# Tuning an antibody Fv against a CARDB domain

The target was a CARDB domain-containing protein from Pseudomonadota.

Target sequence: MASGTLGQADLAATTNTAVYTVPAGKVASFNVNVLNRTTSNVTVRMAISATSSPTNSEFLEYEATVPANGVMERTGLVASAGKNLVIYASSTGVSVNVFGFEE

Starting Fv (VH and VL, each numbered sequentially): VH: EVQLQQFGAELVKPGASVKISCKASGYTFTNYFMDWVKQSHGKSLEWIGDITSRAGYAVYNQKFKGKATLTVDKSSSTAYMELRSLTSEDTAIYYCARPGNYGMDHWGQGTSVTVSS VL: DIVMTQSPSSLSVSAGEKVTMSCKSSQSLLYDFGDDNALAWYQQKPGQPPKLLISGASTRASGVPDRFTGSGSGTDFTLTISSVQAEDLAVYYCQNNDGGQKTFGAGTKLELK

The two are predicted to dock like this:
Amino acid sequence: MASGTLGQADLAATTNTAVYTVPAGKVASFNVNVLNRTTSNVTVRMAISATSSPTNSEFLEYEATVPANGVMERTGLVASAGKNLVIYASSTGVSVNVFGFEE
Amino acid sequence: EVQLQQFGAELVKPGASVKISCKASGYTFTNYFMDWVKQSHGKSLEWIGDITSRAGYAVYNQKFKGKATLTVDKSSSTAYMELRSLTSEDTAIYYCARPGNYGMDHWGQGTSVTVSS
Amino acid sequence: DIVMTQSPSSLSVSAGEKVTMSCKSSQSLLYDFGDDNALAWYQQKPGQPPKLLISGASTRASGVPDRFTGSGSGTDFTLTISSVQAEDLAVYYCQNNDGGQKTFGAGTKLELK
Repeated sequence: MASGTLGQADLAATTNTAVYTVPAGKVASFNVNVLNRTTSNVTVRMAISATSSPTNSEFLEYEATVPANGVMERTGLVASAGKNLVIYASSTGVSVNVFGFEE
Repeated sequence: EVQLQQFGAELVKPGASVKISCKASGYTFTNYFMDWVKQSHGKSLEWIGDITSRAGYAVYNQKFKGKATLTVDKSSSTAYMELRSLTSEDTAIYYCARPGNYGMDHWGQGTSVTVSS
Repeated sequence: DIVMTQSPSSLSVSAGEKVTMSCKSSQSLLYDFGDDNALAWYQQKPGQPPKLLISGASTRASGVPDRFTGSGSGTDFTLTISSVQAEDLAVYYCQNNDGGQKTFGAGTKLELK
């Protein structure tokens, strides 16, 4: 059973990134922290999806603004085996950290 | 600088298996899925499946369940596809591709698999 | 599965001409937000792997010339080449990227006279 940091990424611009995948046979409970390290606003998409191409119902955030030097945090997320935390940022300079546990 | 390296050609007999590789460089391998695509000569492209590079969790096109097995080796940043029980219908070029924002933004050069009796 | 239908199957044109090709999906590929569609266009030149031209129905991939324009929404999509050049000889494929299954059209082959 893993606990603590489950995923980390420095995002590429305009690309869906699978920052965390729930392993086979597990359920994960986790929080996501998104940091904009830049001096400009960025927009972010966040989804829990089985694929790299999230559908409408899978998004948690779609084009949400993270202010310059700001943070967006989503807590209390639960996902089953084979689901991915898929995150997209409009520019580089965005850090994503996923914390939690798998059981 | 993103590169997906595949090697050229495999000639195999019916009933055999083949395992082809796709070595990724120029990006953080574990942050992306890897997709596999089949192209038979003179035919369109068929999606085989994808695999998460982080956890090795694969999702398959139903047509290829039982035919293809996708795996990854995180330490070498390499994705693999094994094709089993080969027949002439499996003769094709097989590409690995990295999906981005609603499209596969980088492709390997393809591995040509020829199944001959 | 979502069926992708491309037409025409082939085109033969002279350099400098405008070319339009169609891609239709059996289900809507439109997302409610941002007017994005889960539709990509690829160019495949002879002997080469496919190359992404357009994602989201209308967004050019990096390095793709301005003469390539993707348009349409929902179920009907169009790729336009405003002034065909010799290096545009290729097969053009559309692909849905919606949901867990990805499907390609049969392609439109562009030939130059």

Every structure and effect here came from computer prediction, not measurement.

## CDR-H1, CDR-H2 and CDR-L1

Step 1 changed VH Tyr57 to Lys and VL Asp36 to Glu. The tyrosine had rested on target Ala24, Ala81 and Gly82; the aspartate had salt-bridged target Arg45 and hydrogen-bonded Tyr62. The pair was predicted to make the binder far less potent. No reliable pose emerged to explain why, and both were dropped.

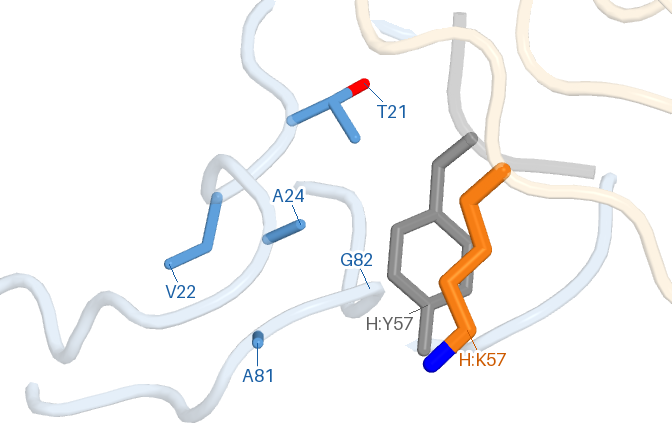
VH Tyr57 to Lys near target Ala24, Ala81 and Gly82, with old side chain gray, new orange and target blue. Here and below, any dashes link polar atoms that lie close in one sampled model; the discussion ignores those that don't recur across predictions.

Step 2 changed VH Thr28 to Asp and VH Asn31 to His. Thr28 had no lasting contact, while Asn31 touched target Thr17 and paired backbones with Ala18. The modelled complex became less stable. His31 kept those contacts and added target Gln8 and Ala9, and Asp28 stayed unengaged, so the contacts didn't explain the loss. Neither was kept.

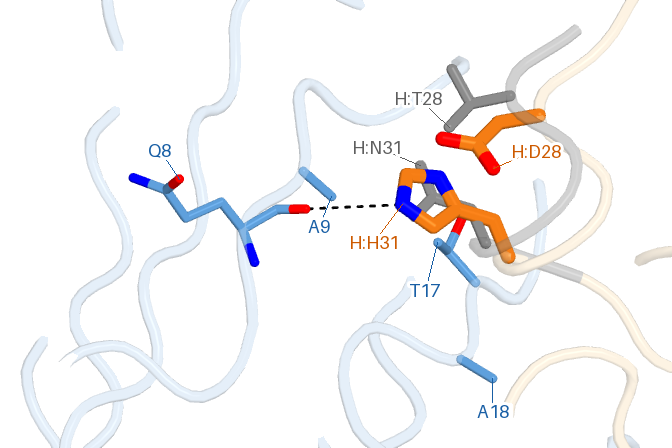
VH Asn31 to His and Thr28 to Asp, with target Gln8, Ala9, Thr17 and Ala18.

Step 3 paired VH Tyr57 to Lys, at the target's Ala24/Ala81/Gly82 patch, with VH Gly100 to Ile, where glycine had grazed target Thr15, Asn16 and Ser52. Predicted binding was far better, and this became the working design. Lys57 lay against target Thr21 and Gly82, Ile100 brushed Thr14 and Thr15, and VH Asn31 switched its hydrogen bonding to target Asp10 and Thr17. The Fv apparently reseated itself, though neither mutation could be credited alone.

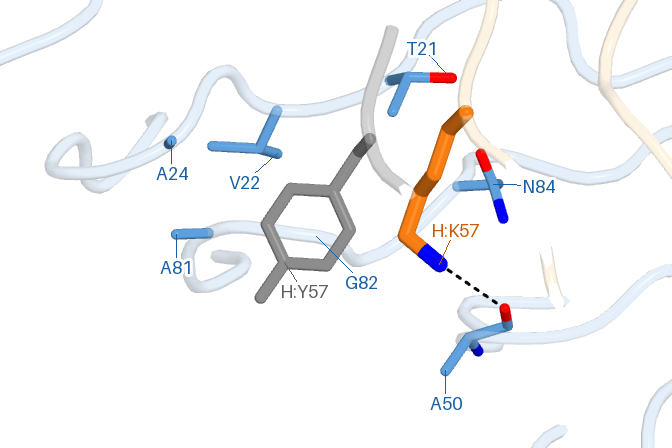
VH Tyr57 to Lys, with target Thr21, Ala24, Ala81 and Gly82.

## CDR-H3 and the light-chain loops

Step 4 changed VH Asn101 to Trp and VL Phe33 to Thr. Asn101 had paired backbones with target Thr14 and touched Tyr88; Phe33 had covered target Asn56, Phe59 and Tyr62. This left the binder about equally potent in the model. Trp101 added target Asn16 and Arg45 while Thr33 lost contact, so a gain may have offset a loss. The working design stayed.

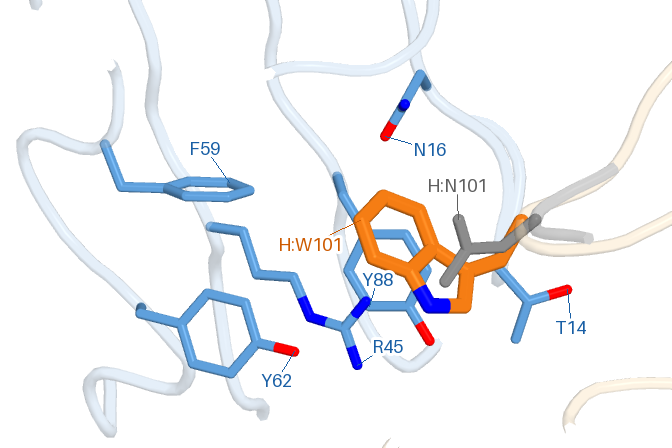
VH Asn101 to Trp, with target Thr14, Asn16, Arg45 and Tyr88.

Step 5 changed VH Ile100 to Leu and VL Gly100 to His. The isoleucine had skimmed target Thr14 and Thr15, the glycine target Thr51, Ser52 and Ser53. The complex was computed to be far less stable, without a dependable pose, and was discarded. A ring may not fit where glycine approached that loop.

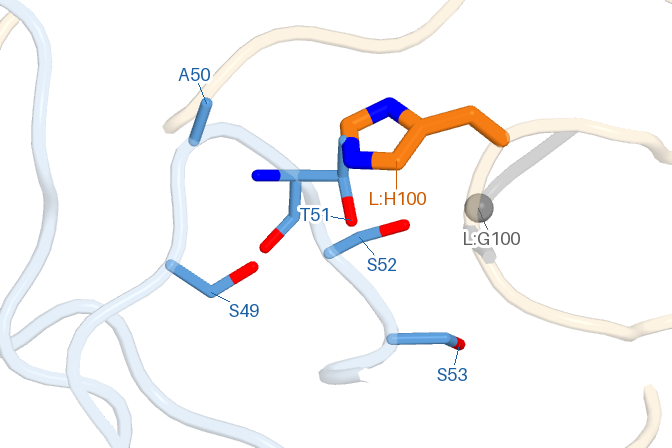
VL Gly100 to His, overlaid on the earlier pose beside target Thr51, Ser52 and Ser53.

## Around VH Arg54

Step 6 changed VH Arg54 to Met and VL Gly100, beside target Ser52, to Leu. Arg54 had hydrogen-bonded the backbone of target Gln8 and Ala18 and leaned on Val19. The binder was expected to bind far worse, so both were rejected. The pose was uncertain, but methionine cannot donate arginine's hydrogen bonds, and leucine may have crowded the loop.

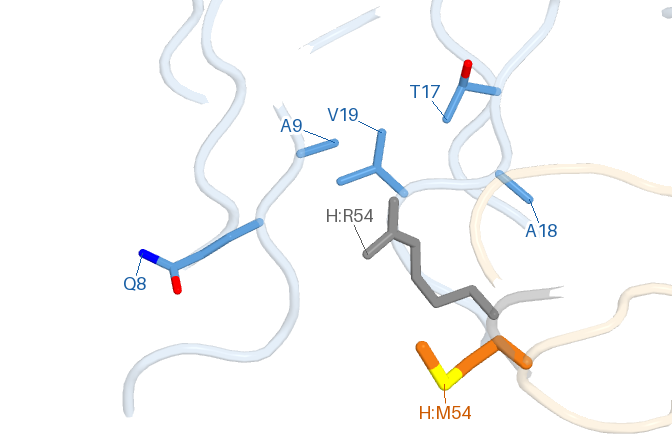
VH Arg54 to Met, with target Gln8, Ala18 and Val19.

Step 7 changed VH Asn31 to Leu, VH Arg54 to Ser and VL Asn97 to Thr. These had hydrogen-bonded target Asp10 and Thr17, Gln8 and Ala18, and Ser53, respectively. Predicted potency fell sharply, and none was retained. Leu31 returned to the original Ala18 backbone pairing, Ser54 bonded target Thr21 instead, and Thr97 held Ser53 through its backbone. The seating gained in step 3 seemed partly undone.

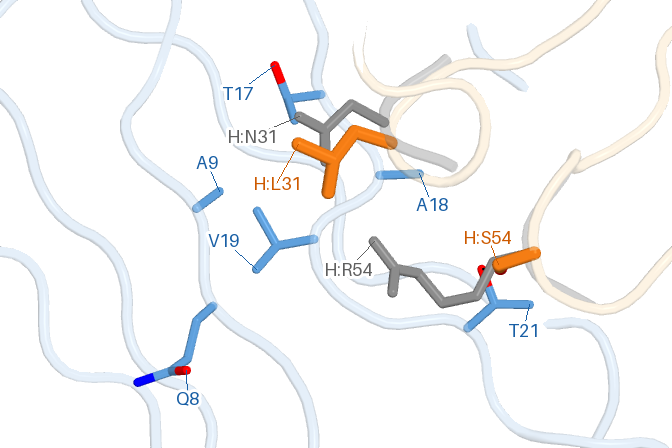
VH Asn31 to Leu and Arg54 to Ser, old binder overlaid on the new pose, with target Gln8, Thr17, Ala18 and Thr21.

## The aromatics of CDR-H1 and CDR-L1

Step 8 changed VH Tyr32 to Ser, VH Asn101 to Asp and VL Tyr31 to Thr. They had contacted target Ala12 and Thr15, Thr14 and Tyr88, and the Pro54 backbone, respectively. The modelled complex was much less stable and was set aside. No trustworthy pose remained; shrinking two tyrosines probably removed too much surface.

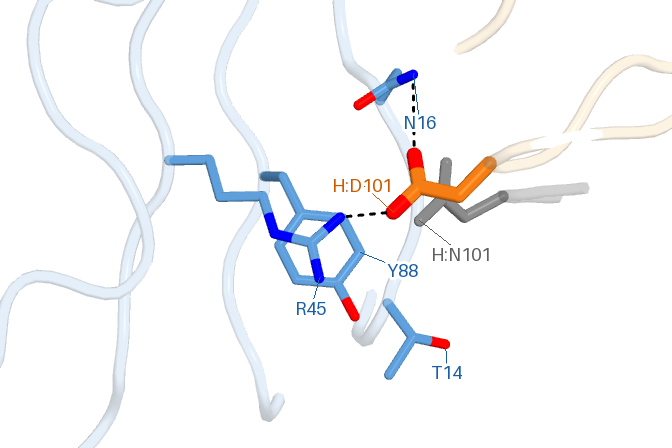
VH Asn101 to Asp, with target Thr14, Asn16, Arg45 and Tyr88.

Step 9 combined VH Ile100 to Leu, beside target Thr14 and Thr15, with VL Phe33 to Tyr, on target Asn56, Phe59 and Tyr62. Binding was predicted to be far worse, with no settled pose, and both were dropped. Leu100 was shared with step 5, hinting that isoleucine's beta branch helped shape CDR-H3.

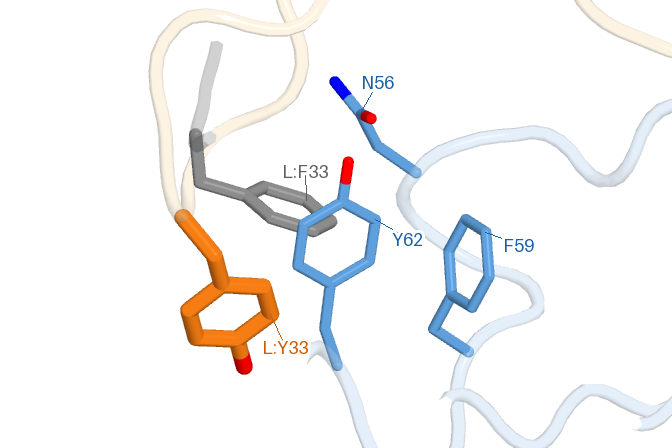
VL Phe33 to Tyr, with target Asn56, Phe59 and Tyr62.

Step 10 changed VH Phe33, which sat on target Ala18 and Ser52, to Thr, and VL Asp36, partner of target Arg45 and Tyr62, to Met. These rendered the binder far less potent in the prediction and were abandoned. No convincing pose formed, plausibly because a ring and a salt bridge disappeared together.

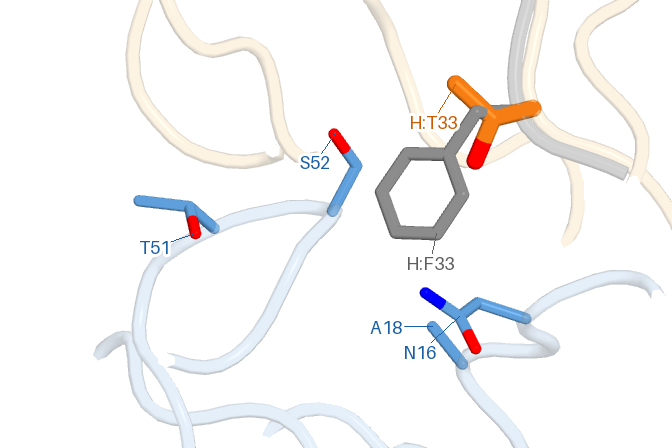
VH Phe33 to Thr, overlaid on the earlier pose, with target Ala18 and Ser52.

## The target's Gln8 strand and Arg45 patch

Step 11 changed VH Arg54 to Gly and VL Gly100 to Glu. The arginine had reached target Gln8, Ala18 and Val19, and the glycine had skirted target Thr51 to Ser53. Computed stability dropped steeply, so the working design stood. Gly54 made no lasting contact, Glu100 only grazed target Thr51, and VH Asn31 slipped back to its starting contacts. Arg54 may have helped hold that seating.

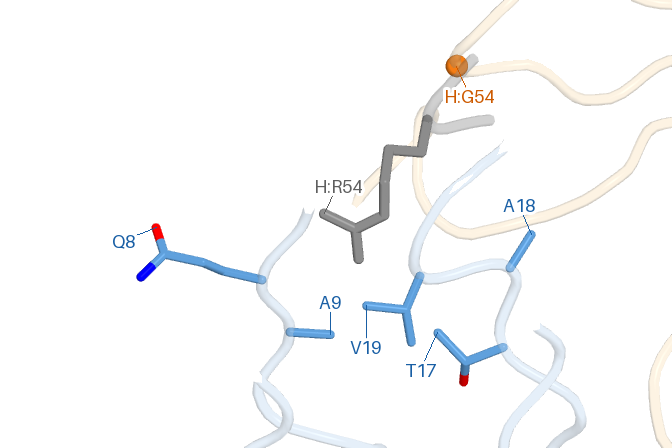
VH Arg54 to Gly, with target Gln8, Ala18 and Val19.

Step 12 changed VH Thr28 to Asp, VH Ser53 to Thr and VL Asp36 to Glu. Only Asp36 had steadily engaged the target, at Arg45 and Tyr62. The binder was expected to bind better, and all three entered the working design. Glu36 kept both interactions, Asp28 grazed target Asp10, and Thr53 stayed clear. VH Asn31 gained target Leu11, while VH Arg54 lost its Ala18 bond. The cause was unclear, but Asp28 and Glu36 had both appeared in losing steps, so context evidently mattered.

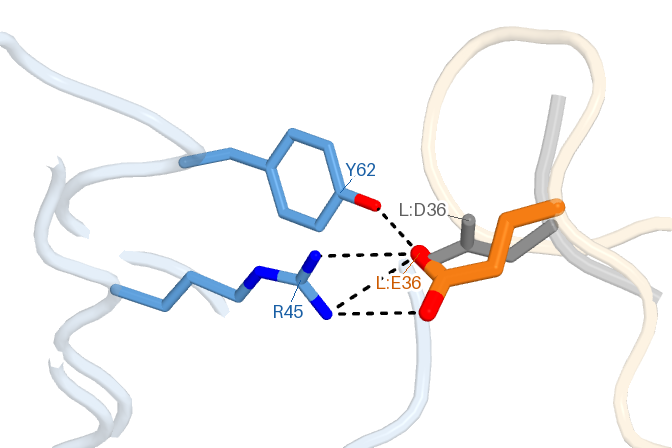
VL Asp36 to Glu, with target Arg45 and Tyr62.

Step 13 changed VH Asn31 to Phe, VH Asn101 to Phe and VL Phe33 to Thr. They had touched target Asp10, Leu11 and Thr17, Thr14 and Tyr88, and Tyr62, respectively. Modelled potency fell far, no credible pose emerged, and the set was rejected. Since step 4 had tolerated a ring at VH 101 with VL Thr33, Phe31 was the likeliest suspect.

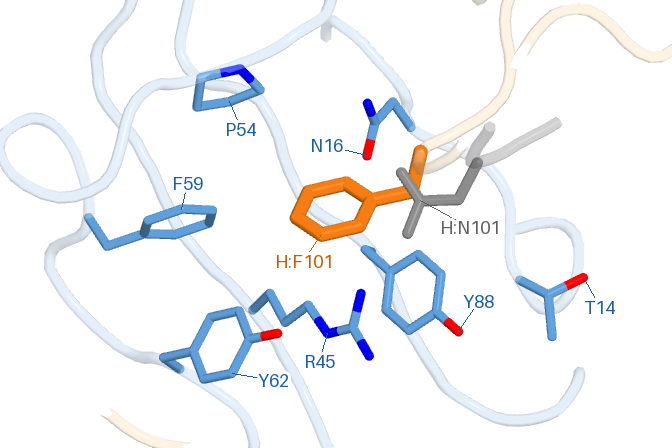
VH Asn101 to Phe, with target Thr14, Asn16, Arg45 and Tyr88.

Step 14 changed VH Arg54, then on target Gln8, Ala9 and Val19, to Val, and VL Glu36, on target Arg45 and Tyr62, to Leu. The predicted complex was less stable, and neither stayed. Val54 touched only target Ala18, and Leu36 merely brushed its old partners. Greasy side chains apparently could not replace those polar bonds.

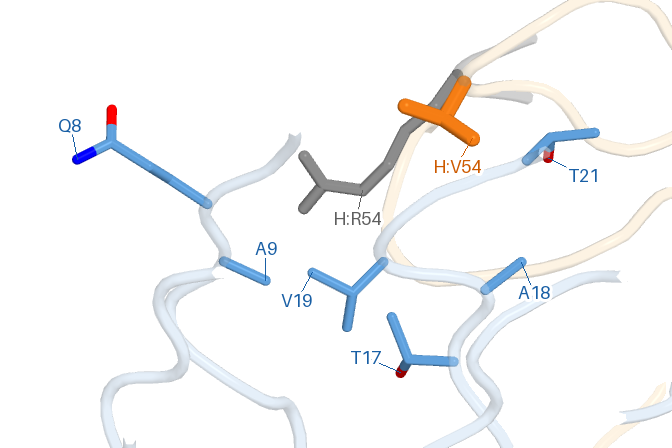
VH Arg54 to Val, with target Gln8, Ala9, Ala18 and Val19.

Step 15 changed VH Asn31 to Gly, VH Ala55 to Ser and VH Ile100 to Leu. Asn31 had held target Asp10, Leu11 and Thr17, Ala55 had touched Thr21, and Ile100 had skimmed Thr14 and Thr15. Expected binding was far worse, without a reliable pose, so nothing carried over. Losing Asn31's side chain or introducing Leu100 could each have been responsible.

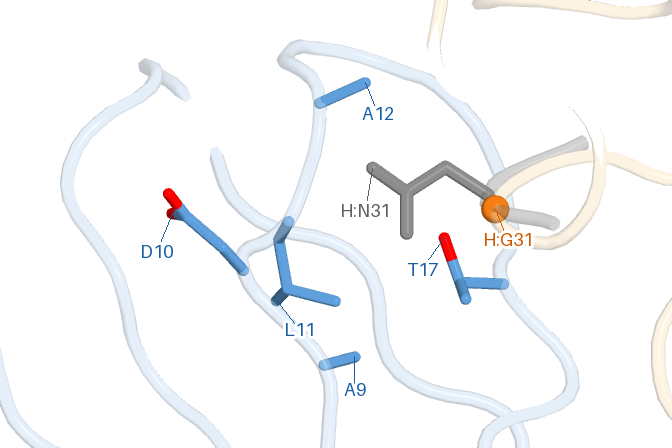
VH Asn31 to Gly, overlaid on the earlier pose, with target Asp10, Leu11 and Thr17.

## CDR-L3

Step 16 changed VL Asn97, which just reached target Ser53, to Phe, and VL Asp98, which had no steady contact, to Lys. The pair made the binder more potent in the prediction and was kept. Phe97 bonded target Ser53 through its backbone, while Lys98 stayed unengaged. New hydrogen bonds joined VL Lys102 to target Ser52 and VH Asn101 to target Asn16, although VL Gly99 lost one to Thr51. The benefit probably came indirectly, through loop rearrangement.

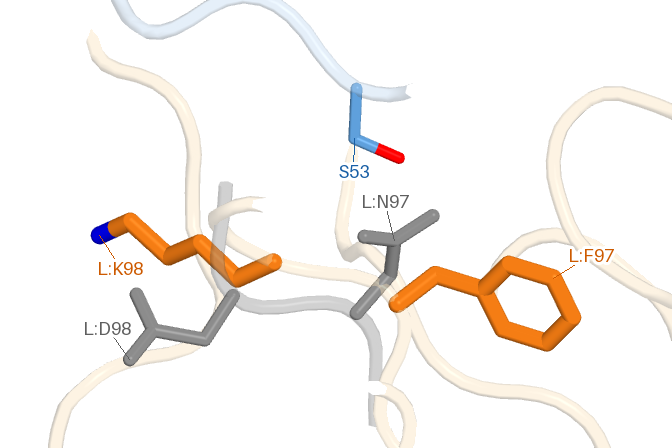
VL Asn97 to Phe and Asp98 to Lys, with target Ser53.

## What this target wants

The best design came from step 16, with a confidently modelled interface and far better predicted binding than the start. It carried VH Asp28, Thr53, Lys57 and Ile100, plus VL Glu36, Phe97 and Lys98.

Final Fv: VH: EVQLQQFGAELVKPGASVKISCKASGYDFTNYFMDWVKQSHGKSLEWIGDITTRAGKAVYNQKFKGKATLTVDKSSSTAYMELRSLTSEDTAIYYCARPINYGMDHWGQGTSVTVSS VL: DIVMTQSPSSLSVSAGEKVTMSCKSSQSLLYDFGDENALAWYQQKPGQPPKLLISGASTRASGVPDRFTGSGSGTDFTLTISSVQAEDLAVYYCQNFKGGQKTFGAGTKLELK

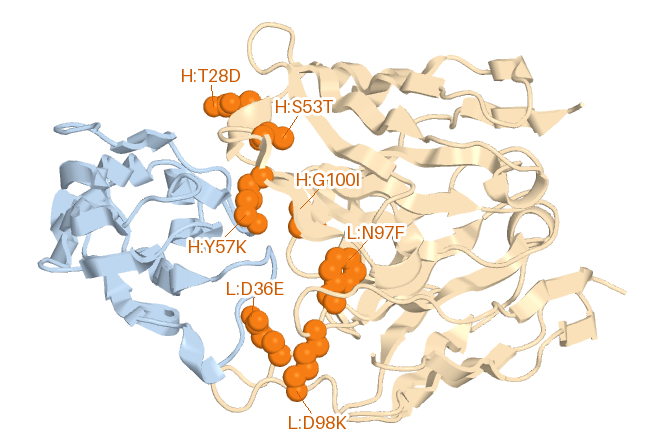
The final complex, target pale blue and binder pale orange, with mutated side chains as orange spheres.

The predictions favored polar partners for the target's exposed backbone: VH Asn31 at Asp10 and Thr17, and VH Arg54 at Gln8. They also favored an acid at VL 36 facing target Arg45 and Tyr62, and rings at VH 32 and 33 over target Ala12, Thr15, Ala18 and Ser52. VH Lys57 near target Thr21 and Gly82 did well alongside VH Ile100. VH 101 paired backbones with target Thr14 as either Asn or Trp, while CDR-L3 supplied hydrogen bonds to target Ser52 and Ser53.

The predictions disfavored replacing VH Asn31 or Arg54, leucine at VH 100, hydrophobic residues at VL 36, and larger side chains in place of VL Gly100. Every mutation was tested with others, so these preferences remain inferences from combinations.